# Designing a nanobody against an archaeal histone-domain protein

The target is a transcription factor CBF/NF-Y/archaeal histone domain-containing protein from Thermoproteaceae.

Target sequence: MFLDLGRNYFVELKNRFKALSWSSLVMPEIPLAPVDRIFKKAGAERVGEDAVQALRDILESIAYDLANRSIEMSKHANRKTITAEDVRAVVRIIRCVPLSV

Starting nanobody, numbered sequentially along the chain: QVQLVESGGGLVQPGGSLRLSCAASGFPIRYYNMAWFRQAPGKEREGVSWLNNLAGTTTYVDSVKDRFTISRHNANNTVYLQMNMLKPEDTAIYYCAAQSVLQTSRSAESYDYWGQGTQVTVSS

Here is the predicted structure of the unmutated complex.
């Protein structure tokens, strides 16, 4: 059963196994409780669940972008391990580059 | 590795509707700004609809406002463009695109990932 449709089925099955792993990739990573605690540390008395979820999602989106940039830093240095200096260098670069409007 | 694949284009009569899909693989769209662009024959590529990730907002070029709706389904890693009340001037190749969430420009040059496009033809 290796017609083009059948061969595509086996490739699709392999992609489905990757998708199960990628299902965890598309799911949120940061738990809500720590984000709620950050609100409380900042002085909030009551925080809506929707506000905690919104901040979690924003933090994850920014973290993912910074992680990609940090990966580029380590690759440019011909290293396999991302270091804290890579992460901090990315932040310094972003703060020094004017954002266009 | 990273891929955007549009589908759902076709031939439709004026006043009709189509729903375009943009399936992403290799990255989670929930962490990106997403957009639809289109290019008609003999014209430059133009933005149609934008989904700003951090603000949680959607915007549209004036010519499609109230007729087109961009949406995203994070679990399926797919962006949609619902197109209603289609007009002949909507005829174009439609492209899905993604950019860094930190990017503030909506111009085509600021987008890093592009699909190959899907043809939409509106004619009587």
């Amino acid at each position: 059963m290796f017609l083009d449709l059948g061969r595509n089925y086996f490739v699709e099955l392999k992609n489905r196994f990757k998708a199960l792993s990628w299902s965890s990739l598309v799911m949120p990573e940061i738990p809500l409780a720590p984000v709620d605690r950050i609100f409380k540390k900042a002085g909030a008395e009551r925080v809506g669940e929707d506000a905690v979820q919104a901040l979690r999602d924003i933090l994850e989106s920014i973290a993912y972008d910074l992680a990609n940039r940090s990966i580029e830093m380590s690759k440019h240095a011909n290293r396999k391990t991302i270091t804290a200096e890579d992460v901090r260098a990315v932040v310094r670069i972003i703060r020094c580059v004017p954002l266009s409007v | 590795q990273v891929q955007l694949v549009e589908s759902g284009g076709g031939l439709v009569q004026p006043g009709g509707s189509l729903r375009l899909s943009c399936a992403a693989s290799g990255f989670p769209i929930r962490y990106y700004n997403m957009a639809w662009f289109r290019q008609a024959p003999g014209k430059e590529r133009e933005g149609v609809s934008w989904l700003n990730n951090l603000a949680g907002t959607t915007t549209y070029v004036d010519s499609v406002k109230d007729r087109f709706t961009i949406s995203r389904h994070n679990a399926n890693n797919t962006v949609y463009l619902q197109m209603n009340m289609l007009k002949p001037e909507d005829t174009a190749i439609y492209y899905c695109a993604a950019q860094s969430v930190l990017q503030t420009s909506r111009s085509a040059e600021s987008y890093d990932y592009w699909g190959q496009g899907t043809q939409v033809t509106v004619s009587s």

All structures here are models, and every effect on binding is a computed estimate that no experiment has tested.

## 1. S100D and L102R

Changing the binder's CDR3 with S100D and L102R is computed to be strongly unfavorable. In the starting design, S100 hydrogen-bonds to target D65 and R69, and L102 rests against D65. The variant has no reliable docked arrangement. Aspartate may be repelled by D65, or arginine may fit poorly in leucine's place, but the paired changes cannot be separated.

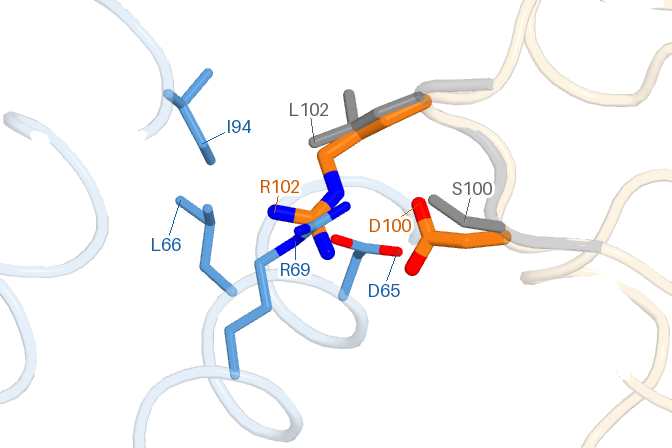
S100D and L102R near target D65, L66, R69 and I94, with old side chains in gray, new ones in orange and target residues in blue. Only one of the repeated predictions is pictured each time, with dashes for its possible hydrogen bonds; the text counts only contacts that most of the models share.

## 2. N53A and Q103F

With N53A in CDR2 and Q103F in CDR3, the nanobody scores far below the starting design. Alanine cannot make the side-chain hydrogen bond that N53 offers target S61, while phenylalanine adds bulk where Q103 only grazes target S100. Either could explain why the model finds no convincing placement.

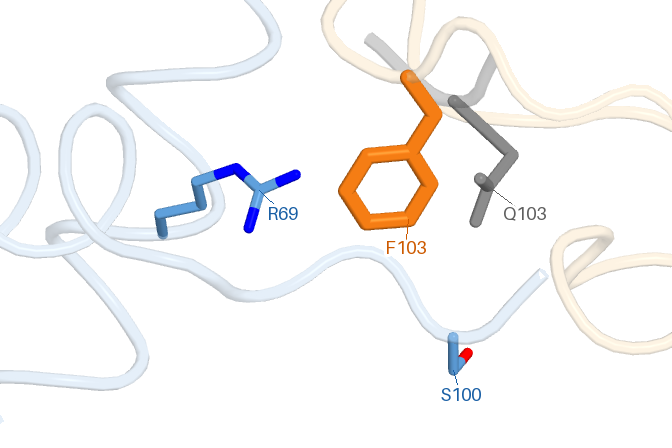
Q103F beside target R69 and S100.

## 3. R30Y and S100K

Pairing R30Y in CDR1 with S100K leaves the modelled interaction about as strong as before. R30 forms a salt bridge with target D57, hydrogen-bonds to the backbone of target V26 and touches target P28, whereas tyrosine only packs against V26. Lysine trades serine's hydrogen bonds for packing on target D65 and R69 and a salt bridge with E72. The binder shifts, and gains and losses may cancel. The starting sequence remains the working design.

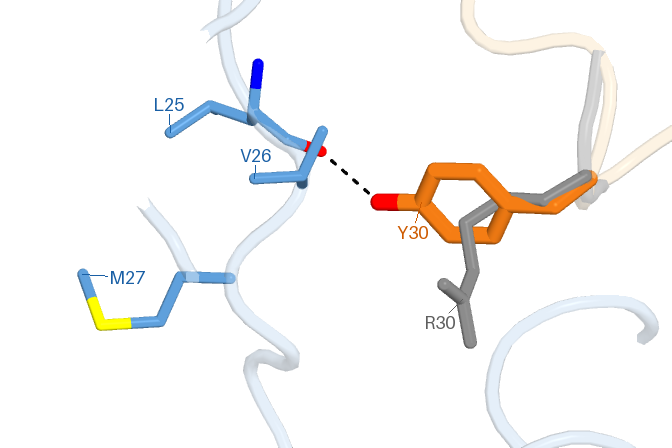
R30Y beside target L25, V26 and M27.

## 4. R30K and N53P

The R30K and N53P variant underperforms badly in silico, with no dependable binding geometry. Lysine preserves the charge that pairs with target D57. Proline removes the amide that bonds to target S61 and constrains the CDR2 backbone, making it the likelier, though unproven, cause.

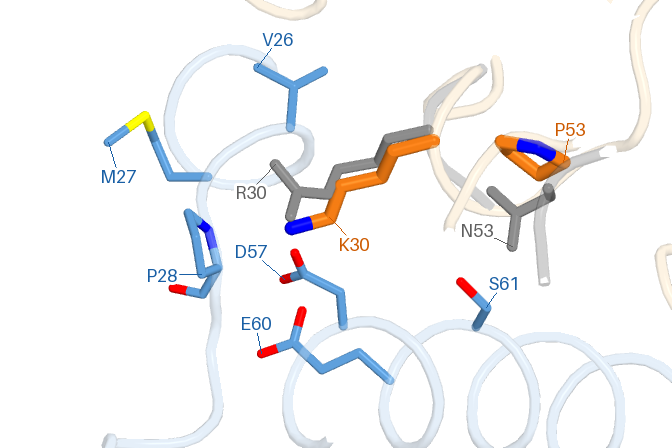
R30K and N53P with target V26, P28, D57, E60 and S61.

## 5. G26P and L102I

Combining G26P in CDR1 with L102I makes the modelled interaction much weaker, and the complex becomes uncertain. Binder G26 has no consistent target contact, but proline could distort its loop. Isoleucine branches closer to the backbone than leucine and might sit differently against target D65.

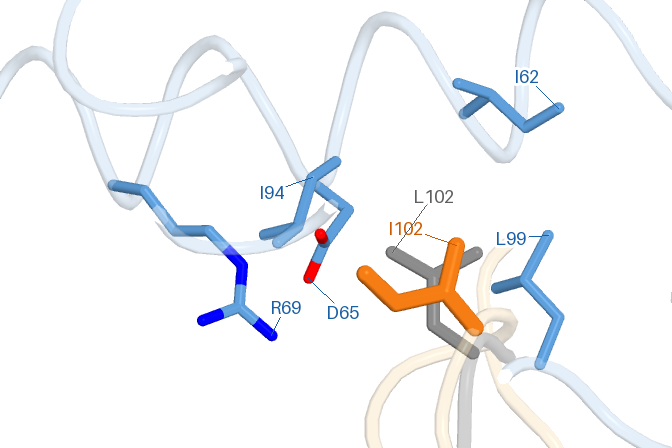
L102I among target I62, D65, R69, I94 and L99.

## 6. Y31F

Y31F, in CDR1, is computed to be unfavorable. Both rings pack against target E60, S61 and Y64, but phenylalanine lacks the hydroxyl that hydrogen-bonds to E60. The binder moves, and its R30 switches salt-bridge partner from target D57 to E60. New hydrophobic contacts elsewhere do not compensate, suggesting that the hydroxyl helps position the loop.

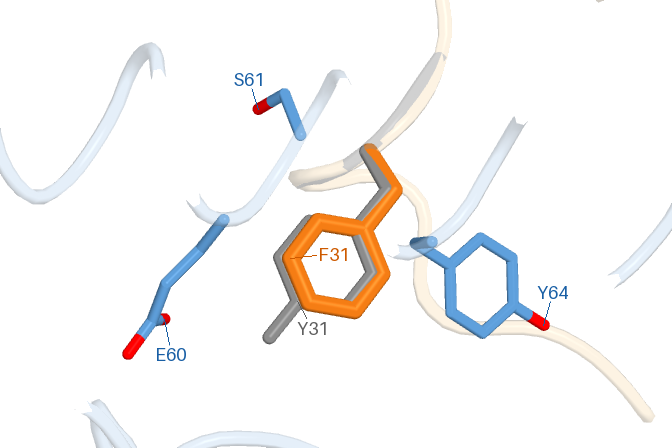
Y31F against target E60, S61 and Y64.

## 7. V101T

The CDR3 change V101T outperforms the working design in silico and is carried forward. Threonine packs on target S61 as valine does, and binder L54 gains contact with target I62. A hydroxyl in a side chain of similar shape may suit these polar surroundings, although no new hydrogen bond appears to explain the gain.

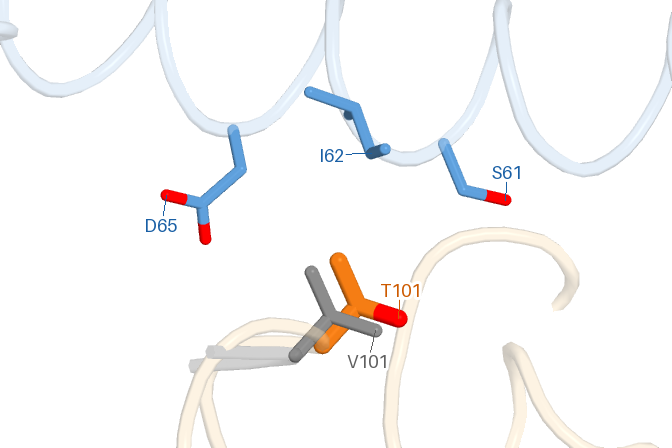
V101T near target S61, I62 and D65.

## 8. N53I

N53I scores far below the working design. Asparagine's hydrogen bond to target S61 disappears, isoleucine hardly reaches that residue, and the binder is displaced. This single change suggests that CDR2 needs a polar partner for S61, consistent with the alanine and proline variants.

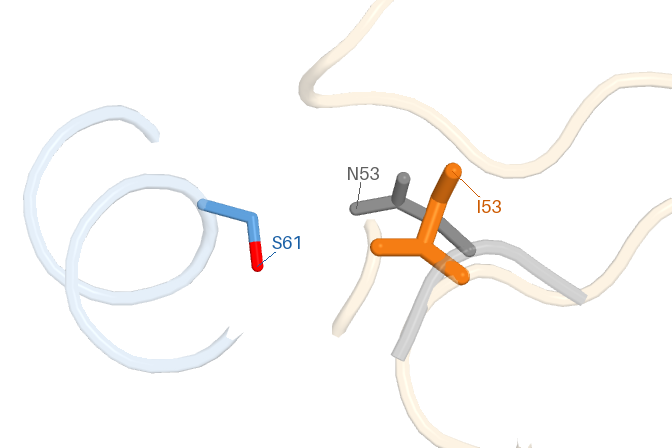
N53I next to target S61.

## 9. L102Q

With L102Q, the modelled interaction gets much weaker. Leucine packs against target D65, whereas the glutamine variant cannot be placed with confidence. Although D65 is charged, the target's hydrophobic I62, L66 and I94 lie nearby, so a polar amide may be a poor substitute.

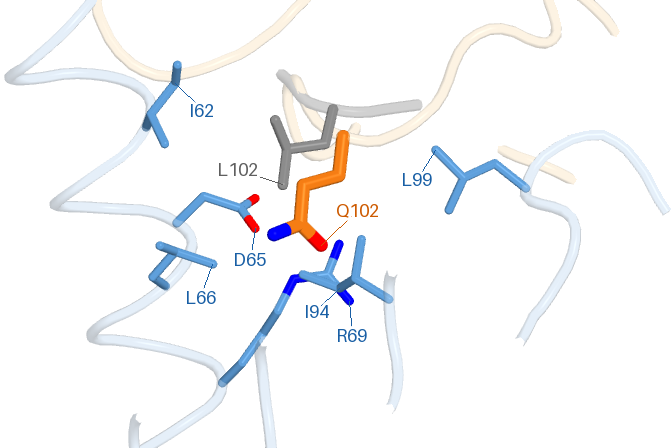
L102Q among target I62, D65, L66, R69 and I94.

## 10. F27L and S100R

F27L in CDR1 and S100R in CDR3 together are computed to be favorable, and both enter the working design. Position 27 is peripheral: phenylalanine brushes target L25 and Y64, and leucine only L25.

Arginine replaces serine's hydrogen bonds with a salt bridge to target E72, a hydrogen bond to N68, and packing on N68 and R69, despite sharing R69's positive charge. The backbones of binder T101 and L102 gain hydrogen bonds to target D65, while binder Y32 loses its bond to N68. These contacts point toward arginine as the main contributor, but neither change is tested alone.

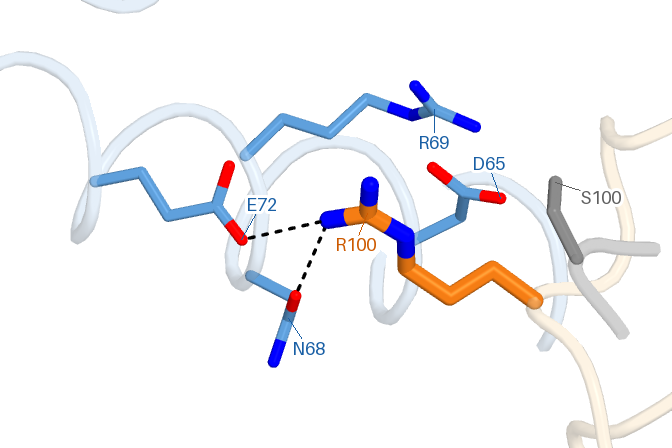
S100R with target D65, N68, R69 and E72.

## 11. L54D

Introducing L54D into CDR2 is computed to be highly unfavorable. Leucine covers target I58 and I62, and with aspartate no trustworthy complex emerges. Putting a carboxylate against two isoleucines would probably cost both hydrophobic packing and hydration of the charge.

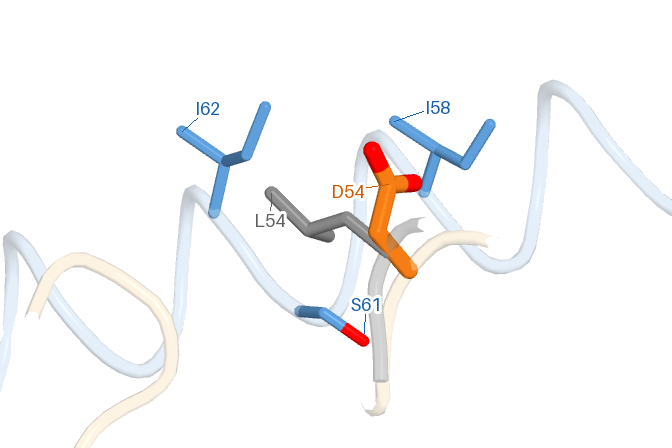
L54D near target I58, S61 and I62.

## 12. L27Q and R100K

The variant carrying L27Q and R100K underperforms by a wide margin in silico. Glutamine gains packing and a hydrogen bond with target Y64, but binder P28 loses Y64 and binder R30 loses target P28. Lysine lies against target D65 and R69, keeping the like-charge proximity to R69 without arginine's bonds to N68 and E72. Lysine does reach E72 in variant 3, so its effect may depend on context, and the CDR1 change may share the blame.

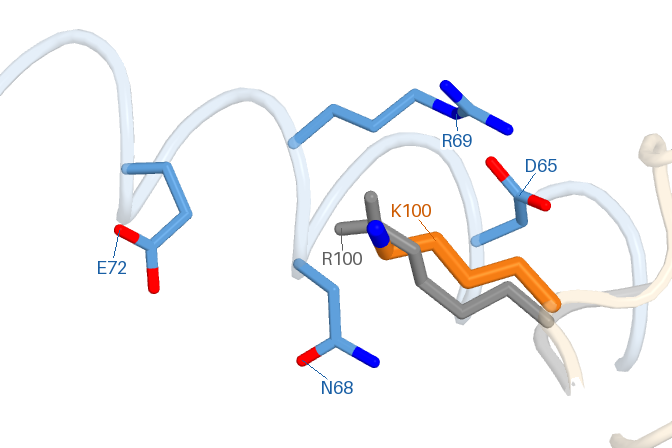
R100K with target D65, N68, R69 and E72.

## 13. Y31F and Y32G

Y31F together with Y32G scores far below the working design and yields no credible docking. The first change again removes the hydroxyl that bonds to target E60, and the second deletes a CDR1 ring that packs on target Y64. The drop exceeds that of Y31F alone, hinting that Y32 matters too, although the background sequences differ.

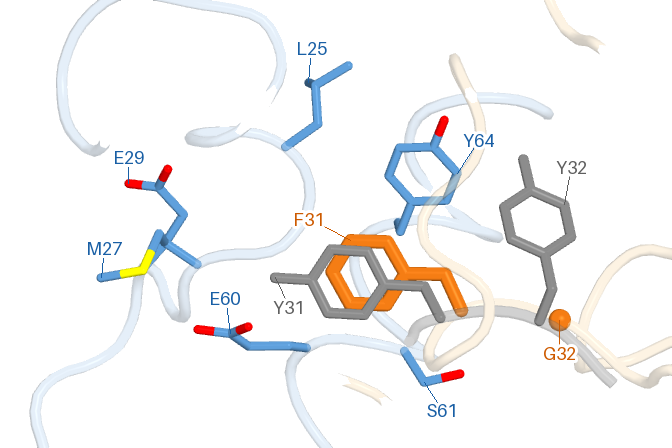
Y31F and Y32G near target L25, E60, S61 and Y64.

## 14. T104I

The CDR3 change T104I is computed to be roughly neutral and is not kept. Threonine touches target L99 and S100, and isoleucine extends this contact to V97 and P98. Extra packing near the target's possibly mobile C-terminus seems to add little.

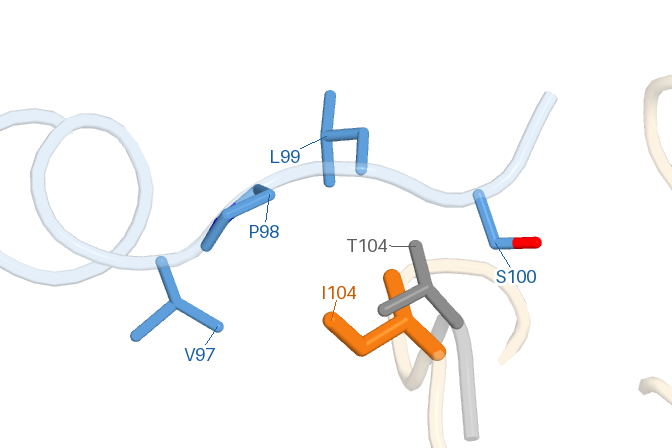
T104I against target V97, P98, L99 and S100.

## 15. L102N

L102N greatly weakens the modelled interaction. Leucine packs on target D65 and L66 and bonds to D65 through its backbone. Asparagine gives up these contacts for a hydrogen bond to target R69. Binder R100 also loses its bond to N68, and T101 its backbone bond to D65. As with glutamine, the result suggests that leucine's nonpolar packing helps seat this stretch of CDR3.

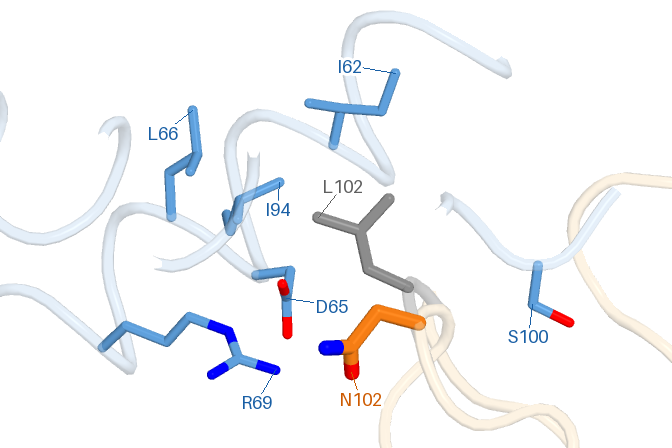
L102N among target I62, D65, L66, R69 and I94.

## 16. P28Y and Y32R

Making P28Y and Y32R in CDR1 gives a variant that scores well below the working design, a large drop. Tyrosine retains proline's contacts with target L25 and Y64 and adds V26, but arginine only skims Y64 and N68, where Y32 packs on Y64. The binder shifts, and its R100 loses contacts with target N68 and R69. Losing proline's rigidity, the Y32 ring, or both could be responsible.

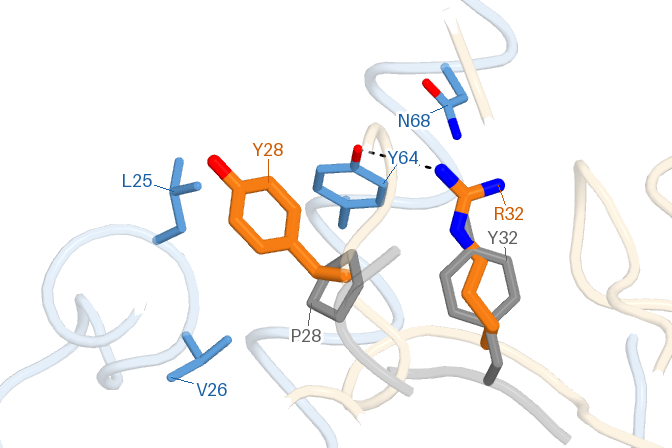
P28Y and Y32R with target L25, V26, Y64 and N68.

## 17. T101Y

T101Y is computed to be strongly unfavorable. Tyrosine keeps the backbone hydrogen bond to target D65 and the packing on S61, but leans on I62 instead of D65. Binder L54 loses I62, and the hydrogen bonds from binder N53 to S61 and R100 to N68 disappear. The large ring probably crowds a site that accommodates valine or threonine.

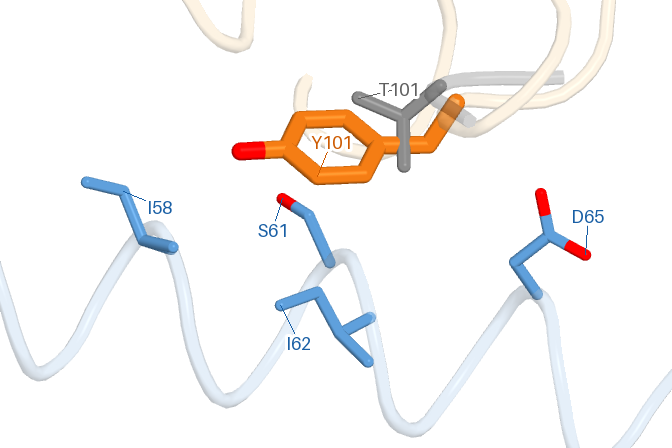
T101Y near target I58, S61, I62 and D65.

## What this target wants from a binder

The best design carries F27L, S100R and V101T, and it scores far above the starting nanobody with a confidently predicted interface.

Final sequence: QVQLVESGGGLVQPGGSLRLSCAASGLPIRYYNMAWFRQAPGKEREGVSWLNNLAGTTTYVDSVKDRFTISRHNANNTVYLQMNMLKPEDTAIYYCAAQRTLQTSRSAESYDYWGQGTQVTVSS

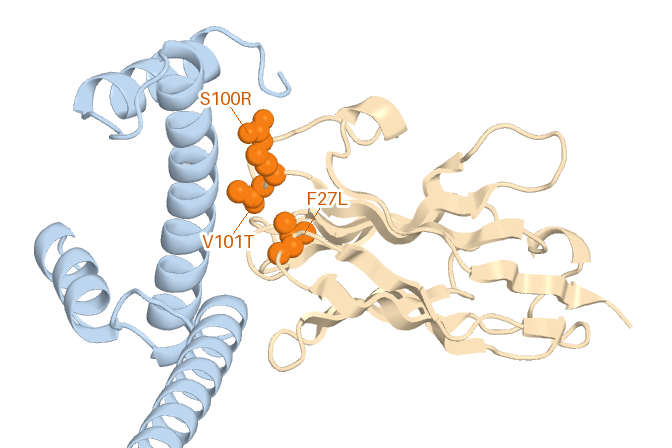
The final complex, with the target in pale blue, the binder in pale orange and side chains that differ from the start as orange spheres.

The predictions favor a binder that engages the target helix from D57 to E72 with all three CDRs. In CDR1, they favor tyrosine at 31, for its ring and its hydrogen bond to target E60, and retaining P28 and Y32 around target Y64. Binder R30 pairs with target D57 but may be replaceable. In CDR2, they favor polar N53 facing target S61 and hydrophobic L54 over target I58 and I62.

In CDR3, the predictions favor compact threonine at 101 and leucine at 102, both bonding to target D65 through their backbones. Arginine at 100, reaching target N68 and E72, belongs to the favored combination with L27. Position 104 tolerates either threonine or isoleucine.

The models argue against removing hydrogen-bonding groups at 31 or 53, putting a negative charge at 54, adding a large ring at 101, or placing an amide at 102. Here, an added contact appears to be worth little if it displaces those made by neighboring residues.